# Tuning a nanobody against a Bacillus MinD family protein

The target was a MinD family ATPase domain protein from Bacillus.

Target sequence: MEYTTTCNLELSERFDYVTIDLEKQFFCIDVVNLQSNTAVLKISINLEKDETMVEGNIIQYDTLYIDTLLQGLKCIAQTCIDRNLRNQEELFAFLEEN

Starting nanobody, numbered sequentially along the chain: QVQLVESGGGMVQPGGSLRLSCAASGFTISFNFMSWVRRAPGKGPEWVSDISWDRGYTYYADSVKGRFTISRDNAKNTLYLQMNSLKPEDTALYYCVKIHFSRYGYHESWGQGTQVTVSS

This is the structural model for those sequences.
């Protein structure tokens, strides 16, 4: 009997962190479909105002995925502030090491 | 290599308490985004609570807010869920989940779960 089950929910997508603005505490993330190379979701997070917006067709995603994704992205945004990660390259370097 | 082992489940009467544990190996829980997710009989998975890395910010689903507390012990590399004022609707298989973010989306590693049953 296995003690751990690893579940990878790989959706043929990538995350582009298109805006990391530490001064405004504002972050924009595009979820890009790798086959079409088009953004299927556009997510903006304003930590100062505690506002999150999602644009795109969320119906194709189950609710658990959207909920956990948004919570995780808020954590990433806060990490960018706490660690002074000013761009996508710095963020990816941090994520790769941790 | 990543291993998550939940324990602490059992049977308890309504109003009772349980503390779930998740022993982690192969990674350091304080440097990761960790979640509790539950699956009630005949239902899909439901998010329960998160604890973020770094400063350890905590988040809760409305259905458990005020009754459940997520925490971690970094020295033991263990995640906890303290469940108070338990209700029959809390009956579920509870999973510890590690969430990893990268440029290619996000990935989940799940434990095997521990059963919580709330009934008189």

All structures and effects described here came from computational prediction, not from measurement.

## 1. S102T

The nanobody's S102, in CDR3, only grazed target residues F15, Y17, F92 and L95. Threonine ranked about the same, so the starting design remained the running best. T102 held no steady contact, suggesting that its extra methyl group added little, although binder I99 now met target T68.

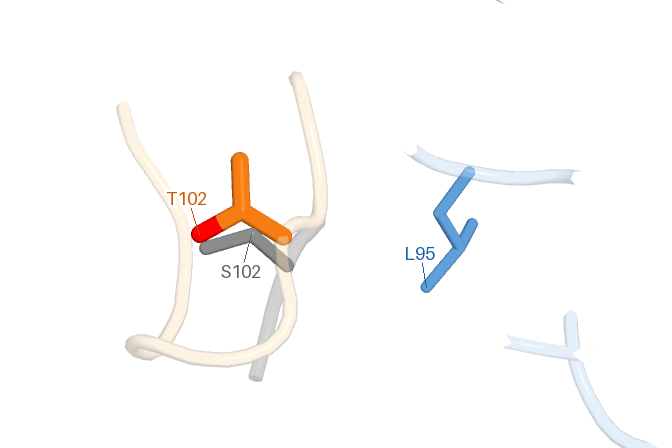
S102T near target L95, with the old side chain gray, the new one orange and target residues blue. The close-ups each come from a single predicted structure, whose polar contacts are dashed; the text goes by what most predictions agree on, which may be fewer bonds.

## 2. R55G

In CDR2, R55 lay against target D82 and formed a salt bridge with it. Predicted affinity decreased with glycine. The complex could not be modelled confidently, but losing the charge pair and loosening the loop were plausible causes.

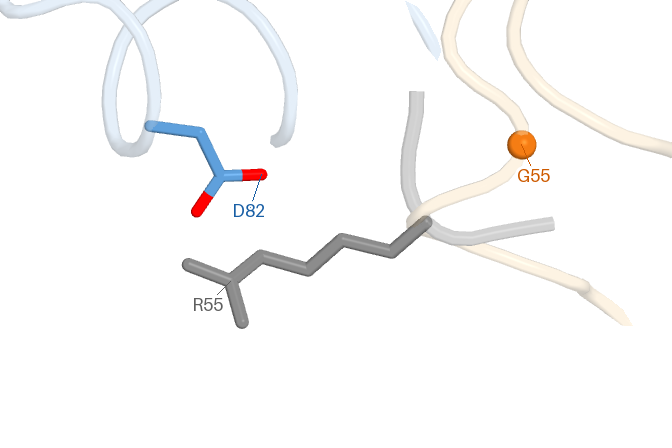
R55G beside target D82.

## 3. R103Y

R103 in CDR3 rested on target F92, and its backbone hydrogen-bonded to that of target F15. The tyrosine candidate ranked lower. No reliable binding geometry emerged, so contacts could not explain the drop.

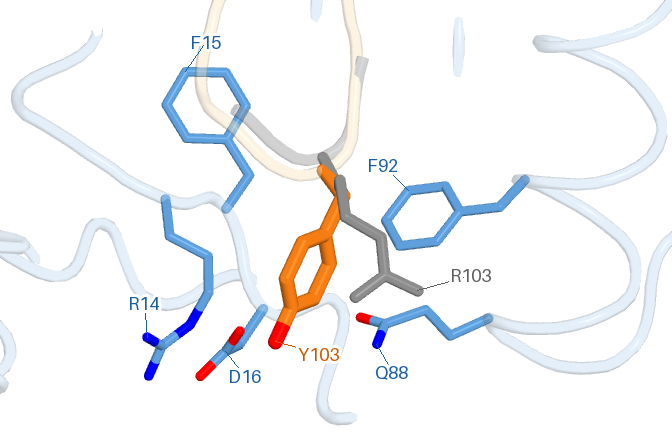
R103Y with target R14, F15 and F92.

## 4. R103W

Tryptophan replaced the same arginine, next to target F15 and F92. This was computed to be unfavorable, and the nanobody's placement was uncertain. A rigid, neutral ring may have been a poor substitute for a flexible, charged chain.

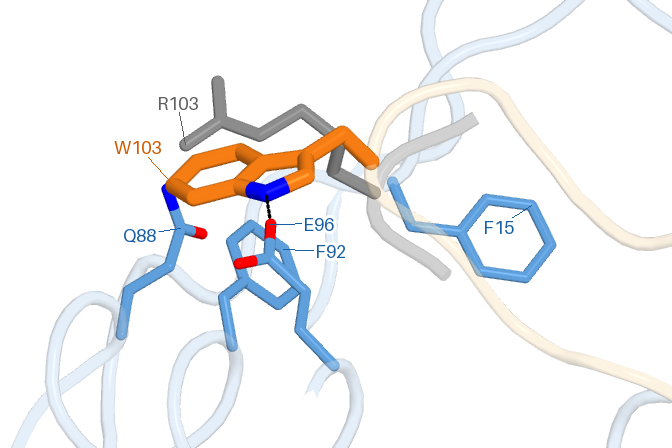
R103W with target F15, F92 and E96.

## 5. S52I/S102V

Two serines became branched hydrophobic residues: S52 in CDR2, which touched target C75, and the loosely engaged S102. The candidate was predicted to bind more weakly. With no trustworthy structure, neither replacement could be singled out.

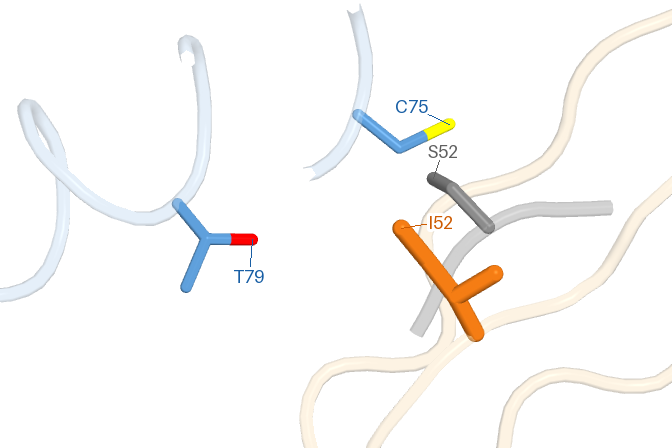
S52I near target C75 and T79.

## 6. F33I

F33 in CDR1 sat against G72 and C75 on a target helix. Isoleucine increased predicted affinity, and this candidate became the running best. I33 kept both contacts, so the gain probably came from fit: a smaller side chain may have let the helix settle more comfortably.

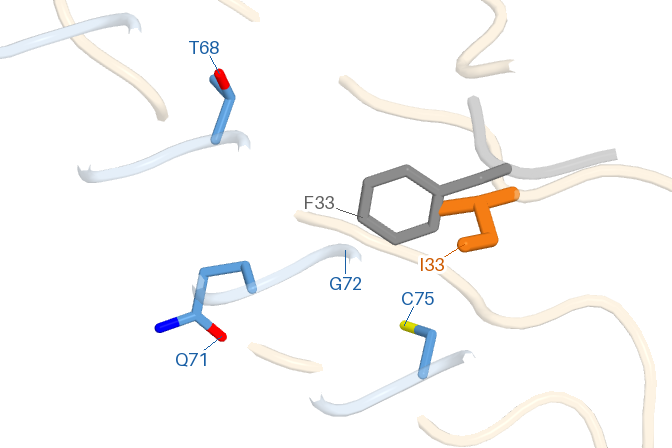
F33I facing target G72 and C75.

## 7. R103W

In the new running best, R103 still leaned on target F92. Exchanging it for tryptophan was expected to reduce affinity sharply. The binding mode was again unresolved, and either added bulk or lost charge could have been responsible.

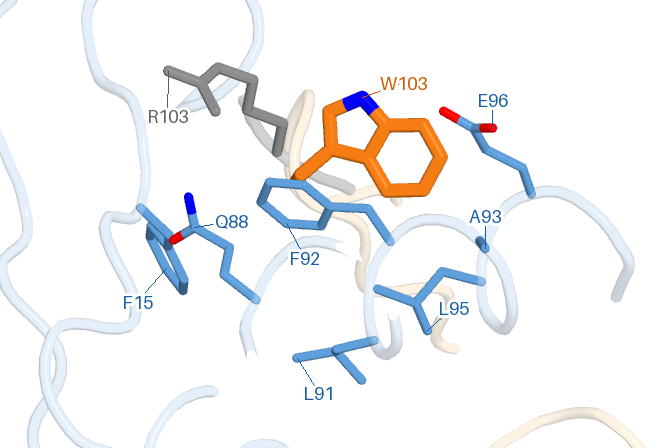
R103W laid onto the earlier design's pose, near target F15, F92 and E96.

## 8. R103L

Leucine offered a smaller, nonaromatic alternative to the arginine on target F92. It ranked far lower and gave no dependable model of the complex. Hydrophobicity alone appeared insufficient here.

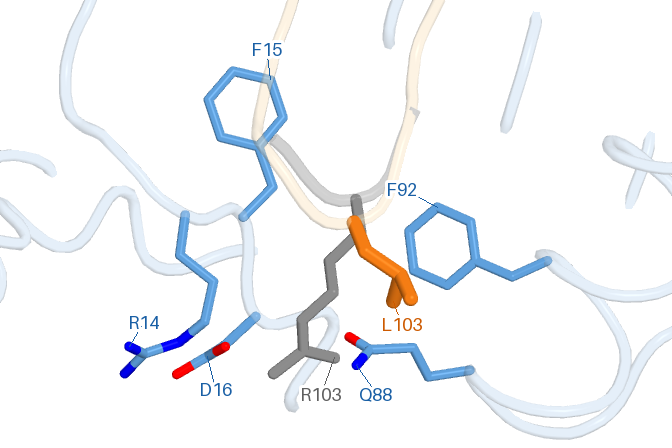
R103L with target R14, F15 and F92.

## 9. R103K

Lysine preserved the positive charge of R103 beside target F92. Predicted affinity was essentially unchanged, and the running best kept arginine. K103 retained the F92 contact and formed a salt bridge with target E96, suggesting that the site suited a long, flexible chain with a positive tip.

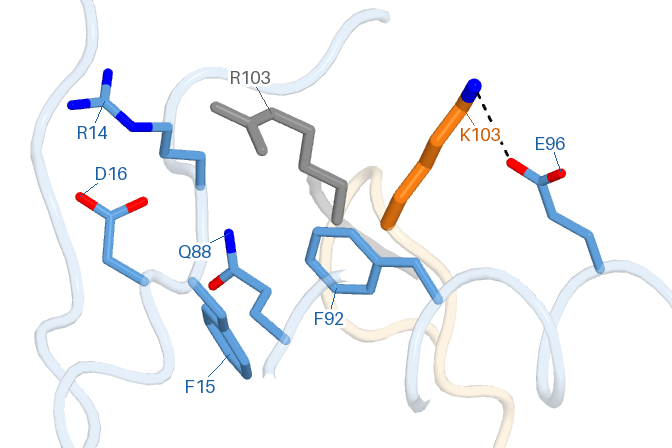
R103K with target F92 and E96.

## 10. I33Y/W53M

I33 touched target G72 and C75, while W53 in CDR2 covered target I76, T79 and F94 and hydrogen-bonded to T79. The double replacement was computed to be unfavorable. Y33 kept its partners, but M53 lost I76 and the hydrogen bond. Elsewhere, binder V37, W47 and F101 parted from target L64, Q71 and L95, respectively. Renewed bulk at 33, a missing ring at 53, or both could have loosened the fit.

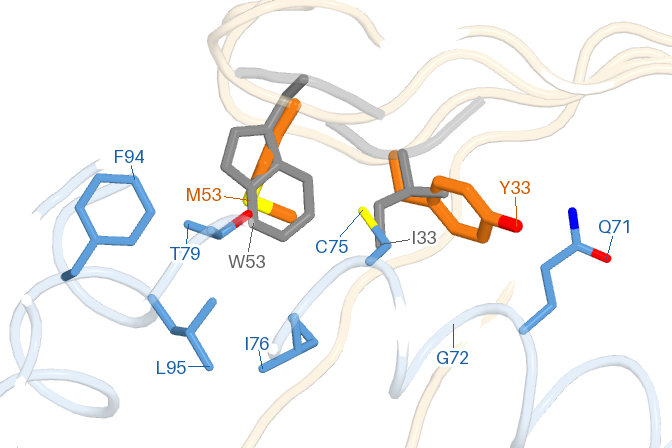
I33Y/W53M with target G72, C75, I76, T79 and F94.

## 11. I33H/D54H

Histidines replaced I33, on target G72 and C75, and CDR2's D54, which formed a salt bridge with target R83 but lay near the like-charged target D82. Predicted affinity decreased steeply. The pose was uncertain, leaving a lost salt bridge and a polar ring against the helix as possible causes.

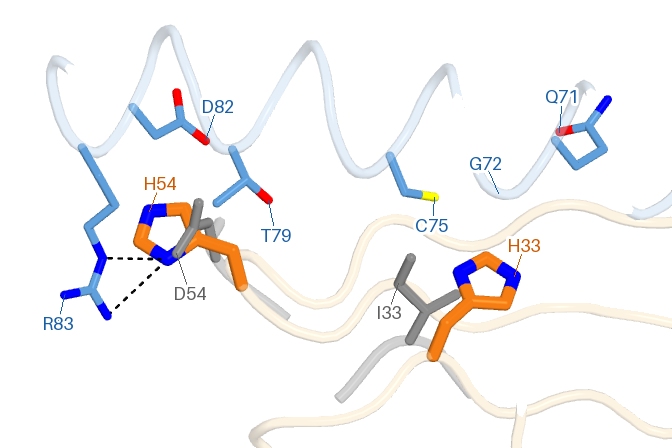
I33H/D54H with target G72, C75, D82 and R83.

## 12. Y106F

Y106 in CDR3 contacted target Y65 and L69 and hydrogen-bonded to target T68. With phenylalanine, the nanobody was predicted to bind much more tightly and became the running best. F106 nestled among target F15, Y65, T68 and L69. Binder W47 gained target D67, and binder I99 met T68, which lost its hydrogen bond with binder E108. Removing the hydroxyl probably allowed nonpolar packing worth more than the hydrogen bonds.

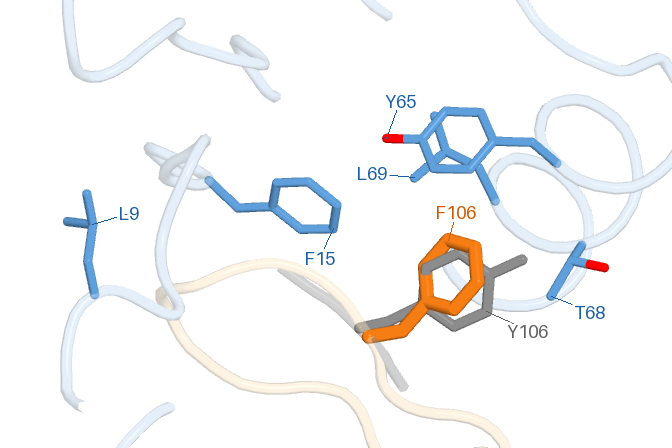
Y106F among target F15, Y65, T68 and L69.

## 13. Y104L

Nearby in CDR3, Y104 lay against target L11. The leucine candidate ranked far lower. L104 merely brushed target E13 and R14, the recently gained contacts of binder W47 and I99 disappeared, and binder E108 bonded to target T68 again. The tyrosine may have helped seat the whole loop.

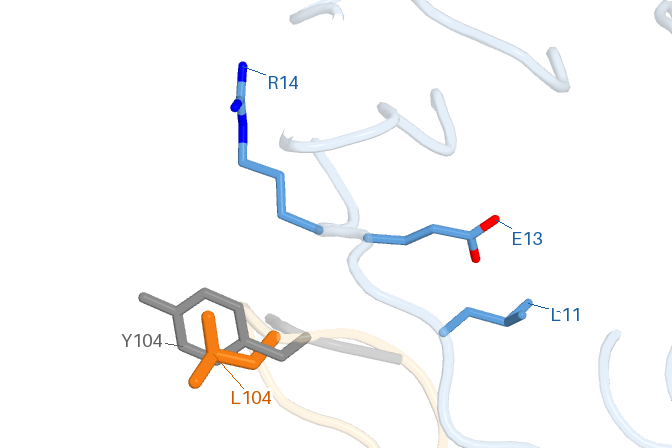
Y104L near target L11, E13 and R14.

## 14. R103Y

Tyrosine was tried again, now alongside F106, in place of the arginine contacting target F15 and F92. It was expected to reduce affinity. Y103 preserved both interactions and added packing and a hydrogen bond with target R14, so the contacts did not explain the result. The missing positive charge remained a likely reason.

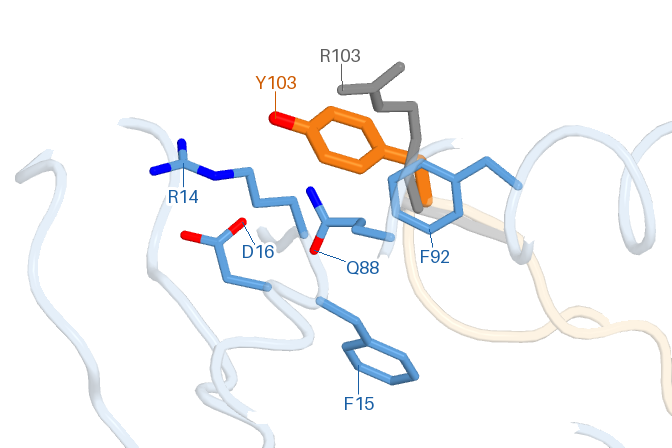
R103Y beside target R14, F15 and F92.

## 15. F31M/W53F

F31 in CDR1 scarcely reached target N98, while W53 spanned target C75, I76, T79, F94 and L95. This candidate ranked higher and took over as the running best. M31 packed against F94 and N98, F53 kept all of tryptophan's partners except C75, and binder R103 gained a salt bridge with target E96. A flexible chain and a smaller ring may have shared this patch better, though neither could be credited alone.

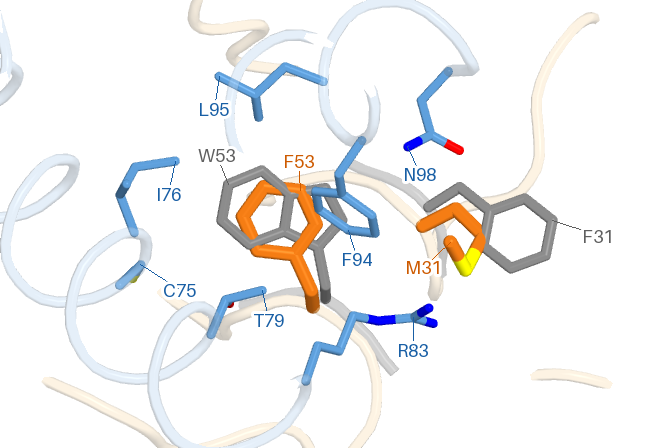
F31M/W53F with target I76, T79, F94, L95 and N98.

## 16. S102F/G105Y

Two small CDR3 residues became aromatic: S102, lightly touching target F15, F92 and L95, and G105, just reaching F15. The pair was computed to be strongly unfavorable. Both rings made only glancing contacts, and the nanobody shifted, perhaps to accommodate them. Its R55 and Y57 gained interactions with target D82, but its M31 and W47 lost target F94 and D67.

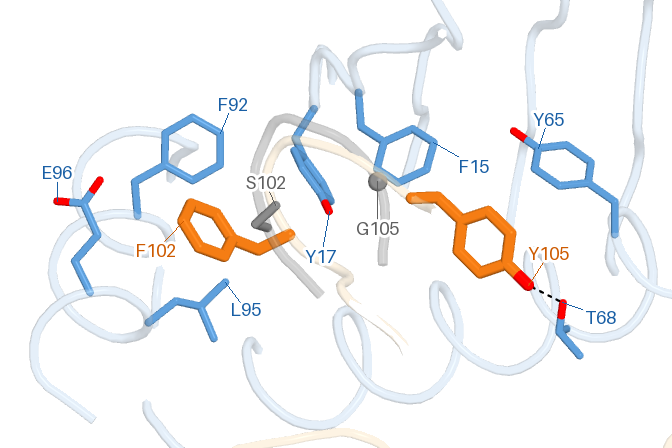
S102F/G105Y near target F15, F92 and L95.

## 17. G105L

G105, at the edge of target F15, was replaced on its own. Leucine was predicted to make binding much weaker. L105 still only skimmed F15, while binder W47, I99 and F101 lost target D67, T68 and F15, despite gains at binder R55 and E108. The loop probably depended on glycine's small size or backbone freedom.

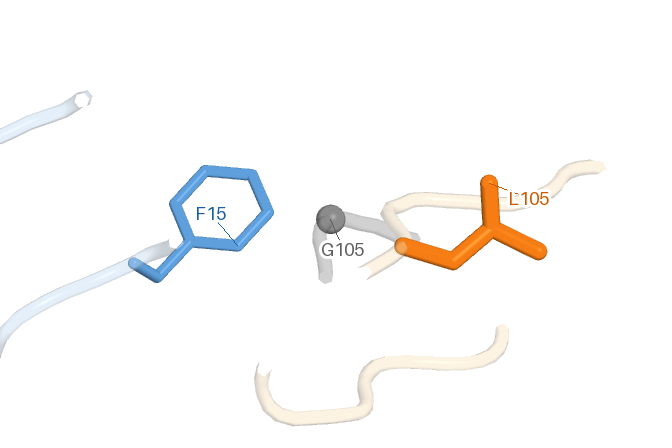
G105L beside target F15.

## 18. Y59R/S102F

Y59 in CDR2 rested on target K74 and C75, and S102 lay loosely by target F15, F92 and L95. Replacing both greatly decreased predicted affinity. R59 touched K74 and hydrogen-bonded to its backbone, but F102 found no stable partner. The nanobody moved, separating its M31, V37 and W47 from target F94, L64 and D67. Both candidates carrying S102F shifted, which suggested crowding there, though that replacement was never tested alone.

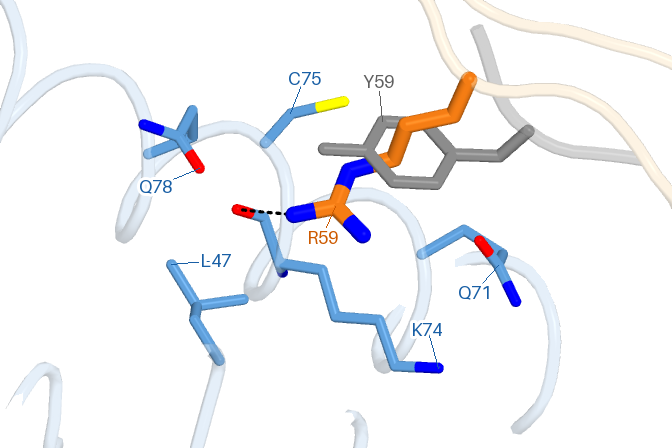
Y59R with target K74, C75 and Q78.

## The best design and what this target wants

The overall best was candidate 15, which carried F31M/F33I/W53F/Y106F. It ranked far higher than the start and had a confidently predicted interface.

Final sequence: QVQLVESGGGMVQPGGSLRLSCAASGFTISMNIMSWVRRAPGKGPEWVSDISFDRGYTYYADSVKGRFTISRDNAKNTLYLQMNSLKPEDTALYYCVKIHFSRYGFHESWGQGTQVTVSS

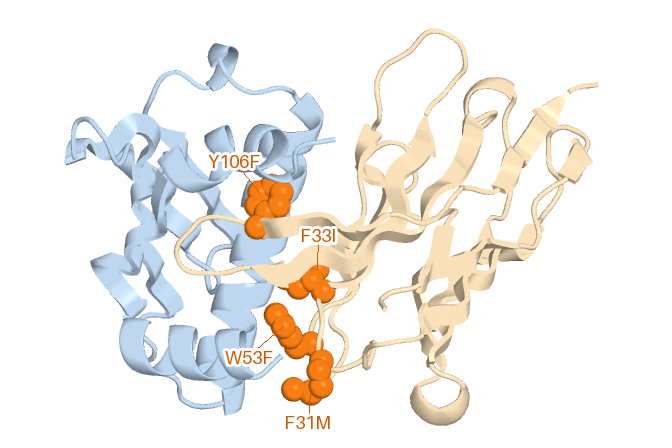
The final complex, with the target pale blue, the binder pale orange and side chains that differ from the start as orange spheres.

The predictions favored a close-fitting hydrophobic surface along the target helix bearing T68, G72, C75 and I76. On the binder, that meant isoleucine at 33, phenylalanines at 101 and 106, and the M31/F53 pair reaching target F94. The binder's Y57, Y59 and I99 extended this surface, and its framework residues V37, P45, W47 and W110 covered target L64, D67 and Q71.

Around that core, the favored design matched charges: binder D54 with target R83, binder R55 with target D82, and a long positive side chain at 103, arginine or lysine, with target E96.

In CDR3, the predictions favored tyrosine at 104, glycine at 105 and, less certainly, a small residue at 102. They argued against a hydroxyl on the ring at 106, neutral hydrophobic or aromatic residues at 103, glycine at 55, and a bulky ring at 33.